The target is a DUF2703 domain-containing protein from Chloroflexota bacterium.

Target sequence: MRIQLLWYPDCPSHPQAREMLARTLKELGMDATVEEICVQDWDQAREHLFPGSPTFRIDGVDIDEDGAAAMGVALTCRTYDRPGSGFGPLPAKGQLAEAIRRAANL

Starting nanobody, numbered sequentially along the chain: EVQLVESGGGLVQPGGSLRLSCAASGSIDDVIQKAWYRQAPGKGRELVAGILIRTRIFYADSVKGRFTISRDNAKNTLYLQMNSLRPEDTAVYYCAFLILDSENGDLSYYWGQGTLVTVSS

Backbone model:
Amino acid sequence: MRIQLLWYPDCPSHPQAREMLARTLKELGMDATVEEICVQDWDQAREHLFPGSPTFRIDGVDIDEDGAAAMGVALTCRTYDRPGSGFGPLPAKGQLAEAIRRAANL
Amino acid sequence: EVQLVESGGGLVQPGGSLRLSCAASGSIDDVIQKAWYRQAPGKGRELVAGILIRTRIFYADSVKGRFTISRDNAKNTLYLQMNSLRPEDTAVYYCAFLILDSENGDLSYYWGQGTLVTVSS
């Protein structure tokens, strides 16, 4: 399983996103190849089809595909639709865990 | 605590213009991003335009050249000038501030209640 964490320096959520991913993998007992990608300009944002910071991709698939589509390519901060909790700057803990389980067929 | 109140929505014909306002009150010292989102029935909440605190402006491709985001810091007000309106611009428009709480480091979005824009062909 390959996980990409994409981030933009002007959005200060990256340390929390990294920590959330590490905790979720540990709680699930999962090992994954984690690649962190710093998106610094519009050329890089277009290259990665970056829908805002932070972005989590599992085997190339965004954990919130509908939210990514709603953002489009955006060199800015991301919003996540968190069921029952409203829109936030990070996914819900369960949201990330479910995406990882789905990719691992658990 | 931050409160955002949108105004300026309404019914307009295609090709018309509207100016949305978002009045902010409360503790707004550490605003990372000020943005407009919109949500049409049955669709996700779409980023329309935004300003990062370091003066970077974003526009969605669908509104570039027609919409202009601006702000008045003296009035704590965010604006969206919408020109050449189209039926597909019909949505509830939301103002959002992304704020860093300096006491605990938490990052949170604050949202207004929304203002309805209807572009009737």

All structures and outcomes come from a computer model's view of the interface, and none is confirmed by experiment.

What happens when the starting binder takes two CDR2 changes, L52M and F58S?

Predicted affinity rises, and this design becomes the baseline. M52 keeps leucine's contacts with target Y8 and T76 and also reaches D10, while S58 settles against target W42, which phenylalanine only grazes. Elsewhere, binder E46 meets target A70, and binder Q33 loses a hydrogen bond to target T76. A flexible methionine and a smaller residue at 58 may fit more easily, but neither can be credited alone.

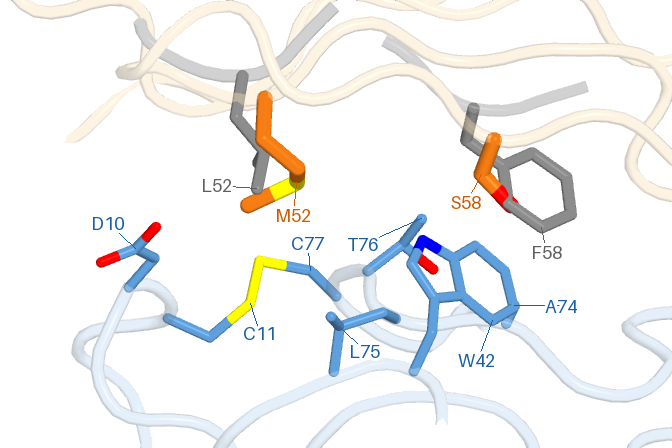
L52M and F58S, with old side chains in gray, new ones in orange, and target residues including D10, W42 and T76 in blue. These views use one predicted model apiece and draw its polar contacts as dashes; the text goes by what most predictions agree on, which may be fewer bonds.

How does the baseline respond to R54K and S58A, both in CDR2?

Predicted affinity holds about steady, so the baseline stays. K54 still touches target D10 but lacks arginine's salt bridge, and A58 rests on target W42 as serine does. This suggests that neither the salt bridge nor the serine hydroxyl is essential here.

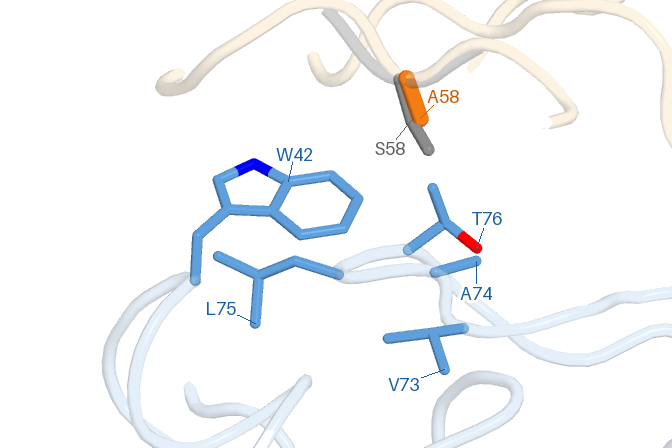
S58A beside target W42, A74 and L75.

What does Y109K do in CDR3?

Predicted affinity falls sharply, and the change is dropped. Binder Y109 lies against target T79, G88 and P89 and forms hydrogen bonds with T79 and the R78 backbone. The lysine variant cannot be placed reliably, so its contacts are unknown. A flexible, charged chain may be a poor substitute for a ring on this surface.

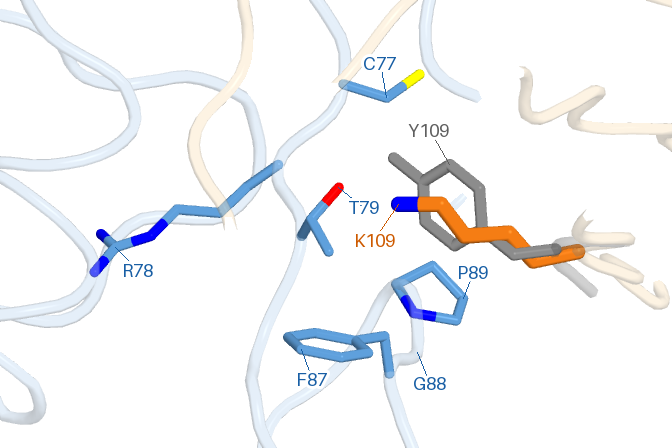
Y109K laid onto the earlier design's pose, near target R78, T79, G88 and P89.

How does the CDR3 change L107F fare?

Predicted affinity decreases, and leucine stays. Both side chains touch target P12, S13 and P89, so the contacts do not explain the difference. The larger, stiffer ring may fit less comfortably among these prolines.

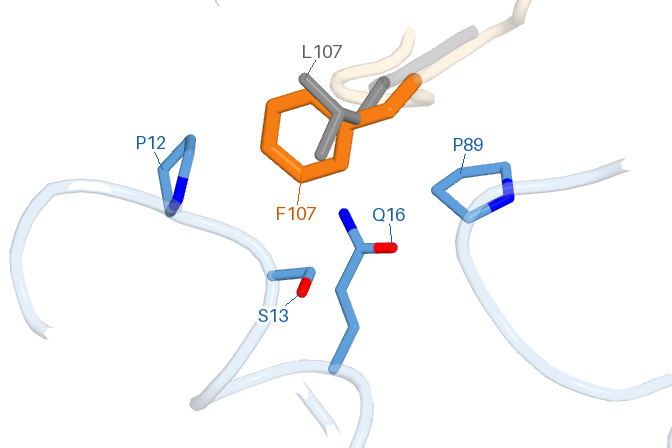
L107F with target P12, S13, Q16 and P89.

What follows from S58Y in CDR2?

There is a large fall in predicted affinity, so serine is retained. Y58 keeps the contact with target W42, adds A74 and forms a hydrogen bond to the target's M71 backbone. However, binder M52 loses target Y8, and binder Q33 shifts its hydrogen bond from the target's C77 backbone to T76. A bulky ring here plausibly gains local contacts by displacing other parts of the interface.

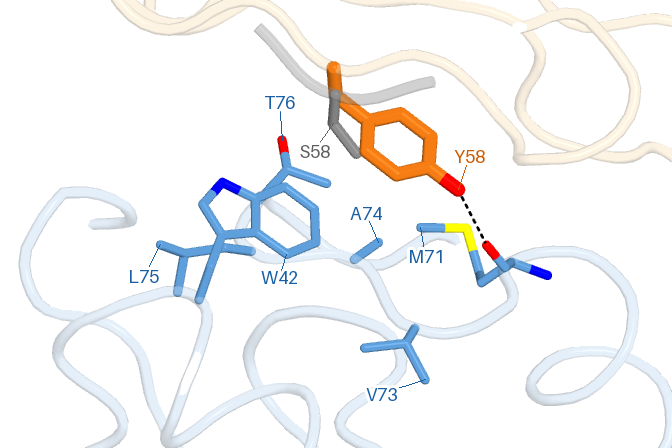
S58Y among target W42, M71 and A74.

What if CDR3 takes a neutral amide, with Y109Q?

Predicted affinity decreases steeply, leaving the baseline in place. No dependable binding arrangement emerges for the variant. Glutamine can form hydrogen bonds, but that ability apparently does not replace the tyrosine's fit against target T79, G88 and P89.

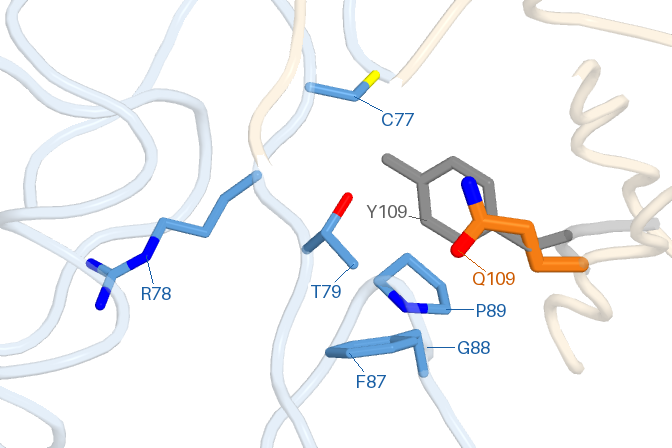
Y109Q near target R78, T79, G88 and P89.

How do S58G in CDR2 and Y109H in CDR3 work out together?

Predicted affinity falls a long way, and neither is kept. In the baseline, binder S58 meets target W42 and binder Y109 covers the patch around target G88, but the variant's position is uncertain. Glycine removes a side chain and histidine offers a smaller, more polar ring, so either or both could be responsible.

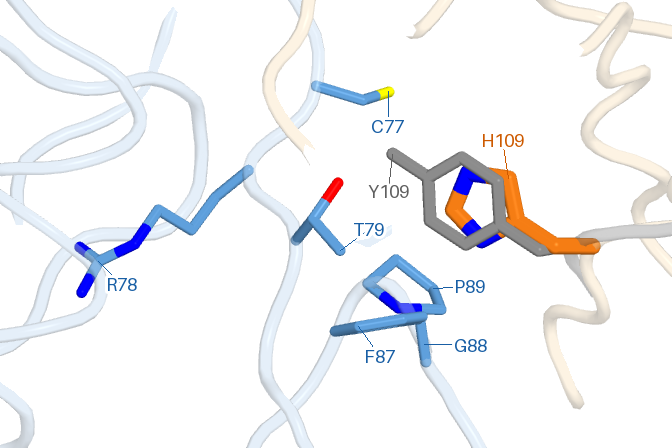
Y109H beside target T79, G88 and P89.

What comes of introducing tyrosines with I32Y in CDR1 and M52Y in CDR2?

The pair brings a large decrease in predicted affinity and is discarded. Beforehand, binder I32 touches target P12, and binder M52 lies against target Y8, D10 and T76. Afterward there is no trustworthy model of the complex. Crowding by the larger rings is possible, though it cannot be assigned to either position.

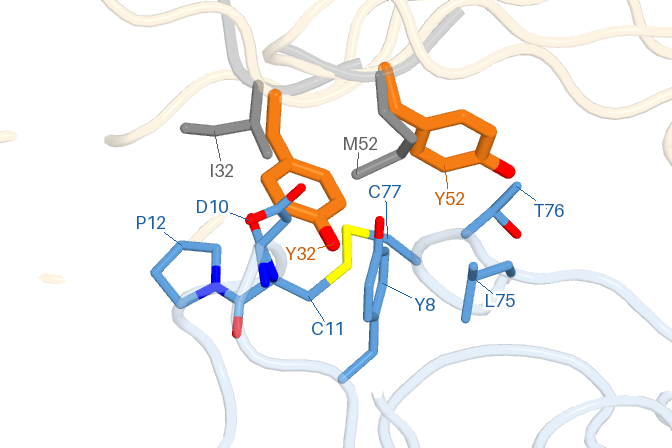
I32Y and M52Y laid onto the earlier design's pose, near target Y8, D10, P12 and T76.

What is the effect of I53N in CDR2?

Predicted affinity falls steeply, so isoleucine remains. Binder I53 only brushes target D10, and the asparagine variant has no reliable placement. So faint a contact does not explain the loss. Perhaps isoleucine helps shape the loop that presents its binder neighbors M52 and R54.

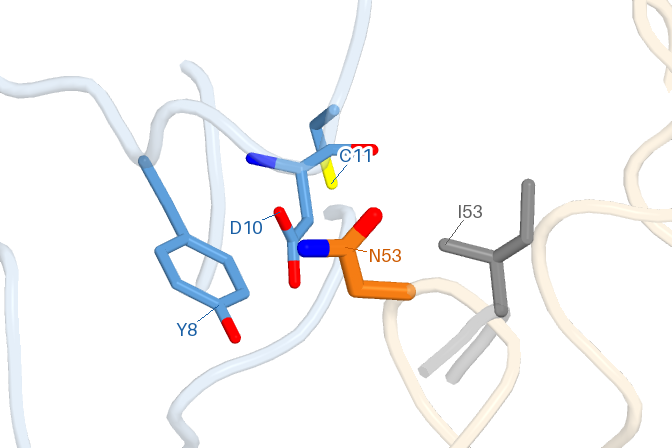
I53N laid onto the earlier design's pose, with target Y8, D10 and C11.

What happens when M52L restores the original CDR2 leucine alongside Y109Q in CDR3?

Predicted affinity decreases greatly, and the baseline stands. The variant is too uncertainly placed to show what becomes of the contacts around target Y8 and T79. Since Y109Q alone causes a large loss, this trial says little about leucine versus methionine at 52.

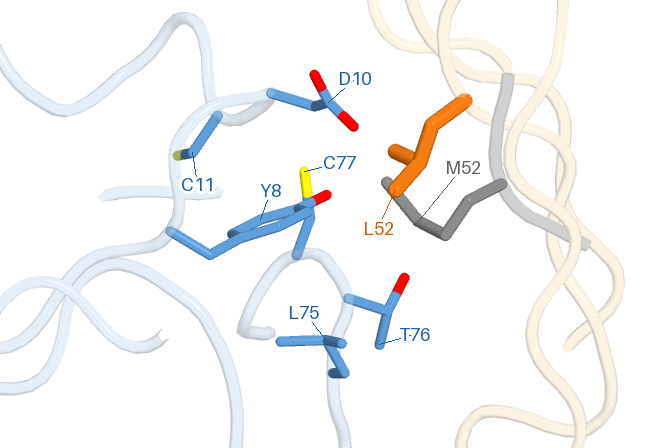
M52L beside target Y8, D10 and T76.

How does the binder take L98M, a hydrophobic exchange in CDR3?

Its predicted affinity falls sharply, and the change is set aside. Binder L98 sits against target C77 and P89, whereas the methionine variant yields no convincing arrangement. Leucine's compact, branched shape may matter here as much as its hydrophobicity.

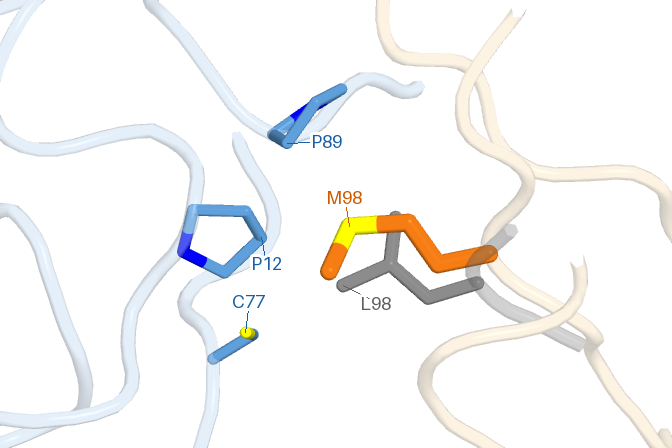
L98M with target P12, C77 and P89.

What about Y109I, which puts a branched hydrocarbon in CDR3?

A large decrease in predicted affinity follows, so tyrosine stays. Its contacts with target R78, T79, G88 and P89 have no dependable counterpart in the poorly placed variant. Hydrophobicity alone seems insufficient in this baseline, perhaps because isoleucine cannot lie flat over the target's glycine.

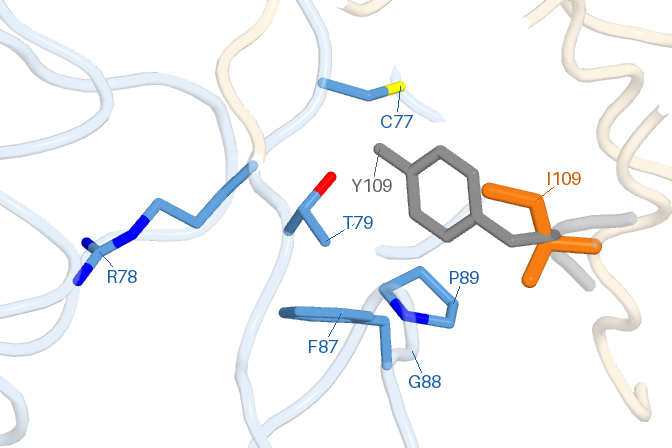
Y109I near target T79, G88 and P89.

Where does pairing R56I in CDR2 with Y109S in CDR3 lead?

Predicted affinity is about unchanged, and the pair is not adopted. S109 loses tyrosine's hydrogen bonds and only skims target F87, G88 and P89. Meanwhile, I56 trades arginine's hydrogen bond to target Y8 for contact with L75, and binder S58 gains contact with target A74 and a hydrogen bond to the L75 backbone. Gains in CDR2 may offset a loss in CDR3. In any case, a ring at 109 is not indispensable in every setting.

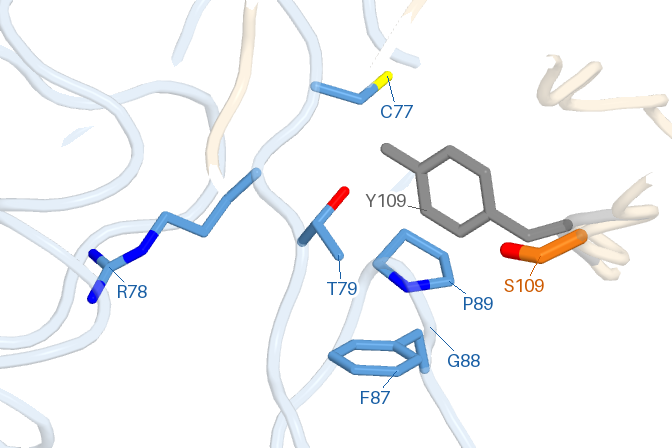
Y109S with target F87, G88 and P89.

What does the CDR2 change R56V do on its own?

Predicted affinity increases, and V56 joins the baseline. Valine gives up arginine's hydrogen bond to target Y8 and nestles against L75. Binder S58 again picks up target A74 and a hydrogen bond to the L75 backbone. A compact nonpolar side chain probably suits the target's leucine and lets the neighboring stretch of binder settle closer.

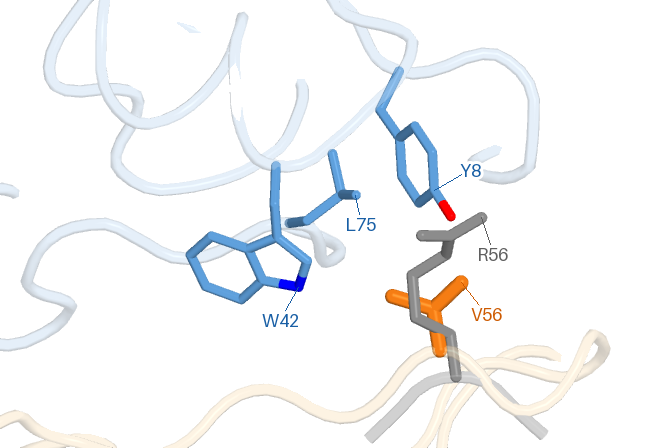
R56V among target Y8, W42 and L75.

What results from Y109F, which removes a hydroxyl in CDR3?

Predicted affinity rises, making this the new baseline. F109 stays against target T79, G88 and P89, but loses the R78 contact and tyrosine's hydrogen bonds. Binder Q33 and M52 also lose packing against target C77, as does binder Y37 against target M71. These losses do not explain the gain. One possibility is that the ring supplies the useful contact, while the hydroxyl's bonds fail to repay the cost of leaving water.

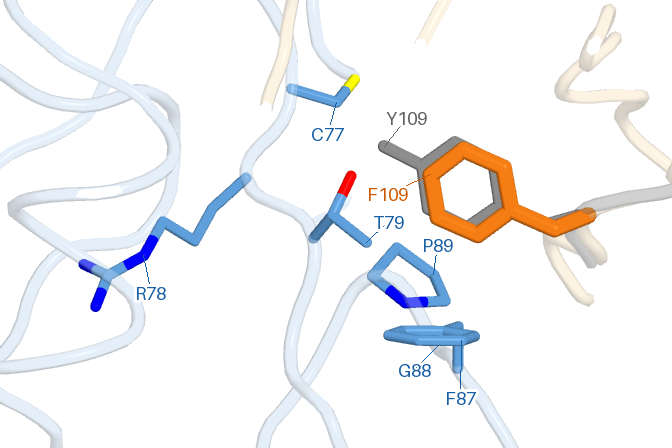
Y109F beside target R78, T79, G88 and P89.

How do G105N and L107D fare as a pair in CDR3?

Predicted affinity falls, and both are left behind. Where glycine scarcely reaches target Q16, N105 bonds to it through its own backbone. D107 still touches target P12 and P89 and forms a hydrogen bond to S13, while binder M52 and L100 gain contacts with target C77 and P12, respectively. The cost of placing a charge against prolines may outweigh these additions, although the trial does not separate the changes.

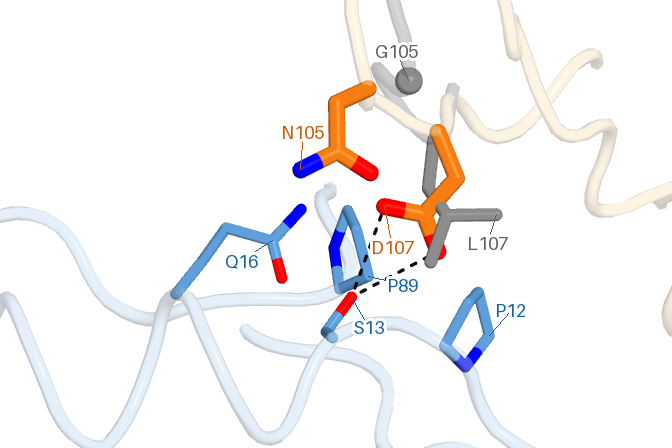
G105N and L107D with target P12, S13, Q16 and P89.

What if CDR3 receives a positive charge through L107K?

Predicted affinity decreases sharply, so L107 is retained. Leucine spans target P12, S13 and P89, but lysine keeps only P89. Together with the phenylalanine and aspartate results, this suggests a preference for a medium-sized nonpolar side chain.

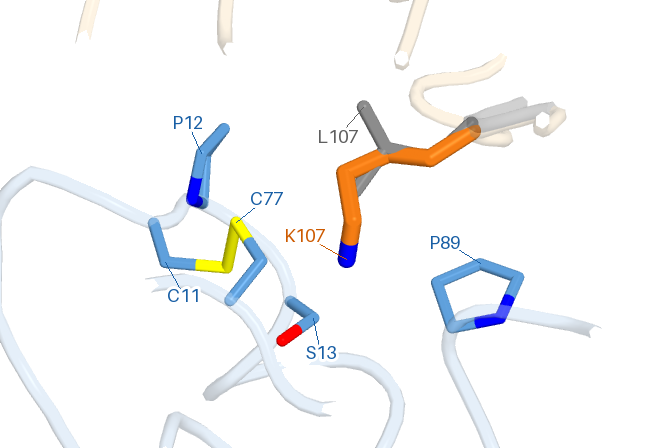
L107K near target P12, S13 and P89.

What comes of lengthening a CDR3 acid with D106E?

Predicted affinity stays roughly level, and the baseline keeps aspartate. Neither side chain makes a lasting contact with the target, which probably explains why the extra length matters little.

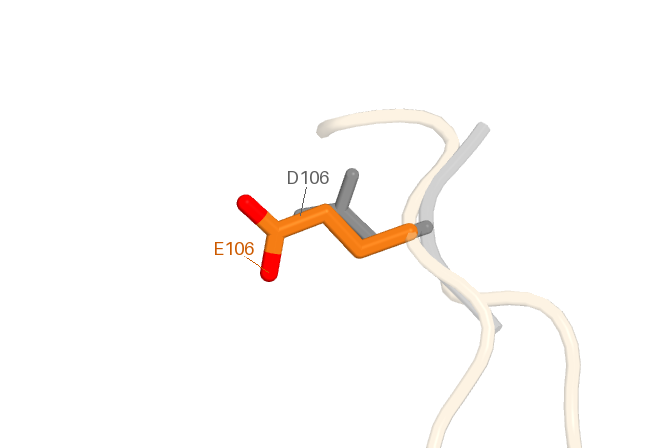
D106E, with no target residue close enough to be drawn.

How does the baseline respond to Q33E in CDR1 with R54N in CDR2?

Predicted affinity decreases, and neither change is carried forward. E33 forms a hydrogen bond to target T76 in place of glutamine's bond to the C77 backbone. N54 replaces the salt bridge to target D10 with hydrogen bonds to Y8 and D10. Binder Y37 gains contact with target M71, and binder M52 with target C11 and C77. The lost backbone bond or a more negative charge near target D10 could be responsible, but the two changes cannot be disentangled.

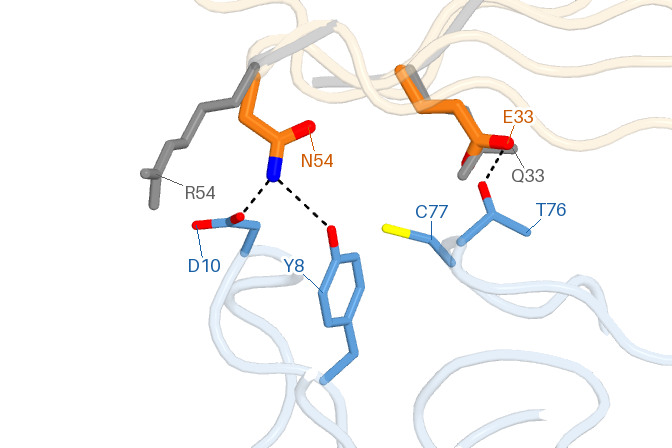
Q33E and R54N with target Y8, D10, T76 and C77.

The best design overall carries L52M, R56V, F58S and Y109F. Its predicted affinity is far above that of the starting binder, and its interface is modelled with confidence.

Final sequence: EVQLVESGGGLVQPGGSLRLSCAASGSIDDVIQKAWYRQAPGKGRELVAGIMIRTVISYADSVKGRFTISRDNAKNTLYLQMNSLRPEDTAVYYCAFLILDSENGDLSFYWGQGTLVTVSS

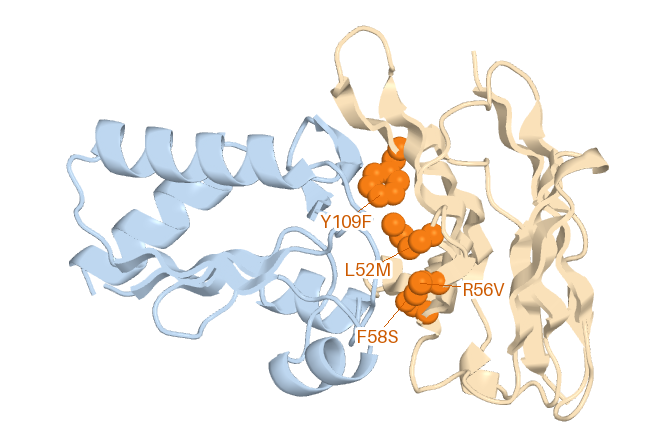
The whole final complex, with the target in pale blue, the binder in pale orange and the side chains that differ from the start as orange spheres.

The predictions favor closely fitted nonpolar side chains in the binder's CDR3: leucine at 98 against target C77 and P89, leucine at 107 against target P12, S13 and P89, and phenylalanine at 109 across target T79, G88 and P89. In CDR2 they favor a compact hydrophobic residue at 56 against target L75 and a small one at 58 beside target W42. They also support keeping isoleucine at 53. Methionine at 52 reaches target Y8, D10 and T76, though its own benefit is never isolated.

Polar contacts in the favored design join binder Q33 to the target's C77 backbone and binder R54 to target D10, while binder I32 covers target P12. The framework takes part too: binder Y37 meets target T79, binder R45 and W111 meet target F87, and binder E46 and L47 lie along target A70 and M71.

The predictions argue against a bulky ring at binder position 58, a ring or charge at 107, methionine at 98, asparagine at 53, and paired tyrosines at 32 and 52. Giving up the six-membered ring at 109 is tolerated only in the trial that also makes 56 hydrophobic. Extra hydrogen bonds do not reliably raise predicted affinity for this target, where side-chain size and shape appear to be the better guide.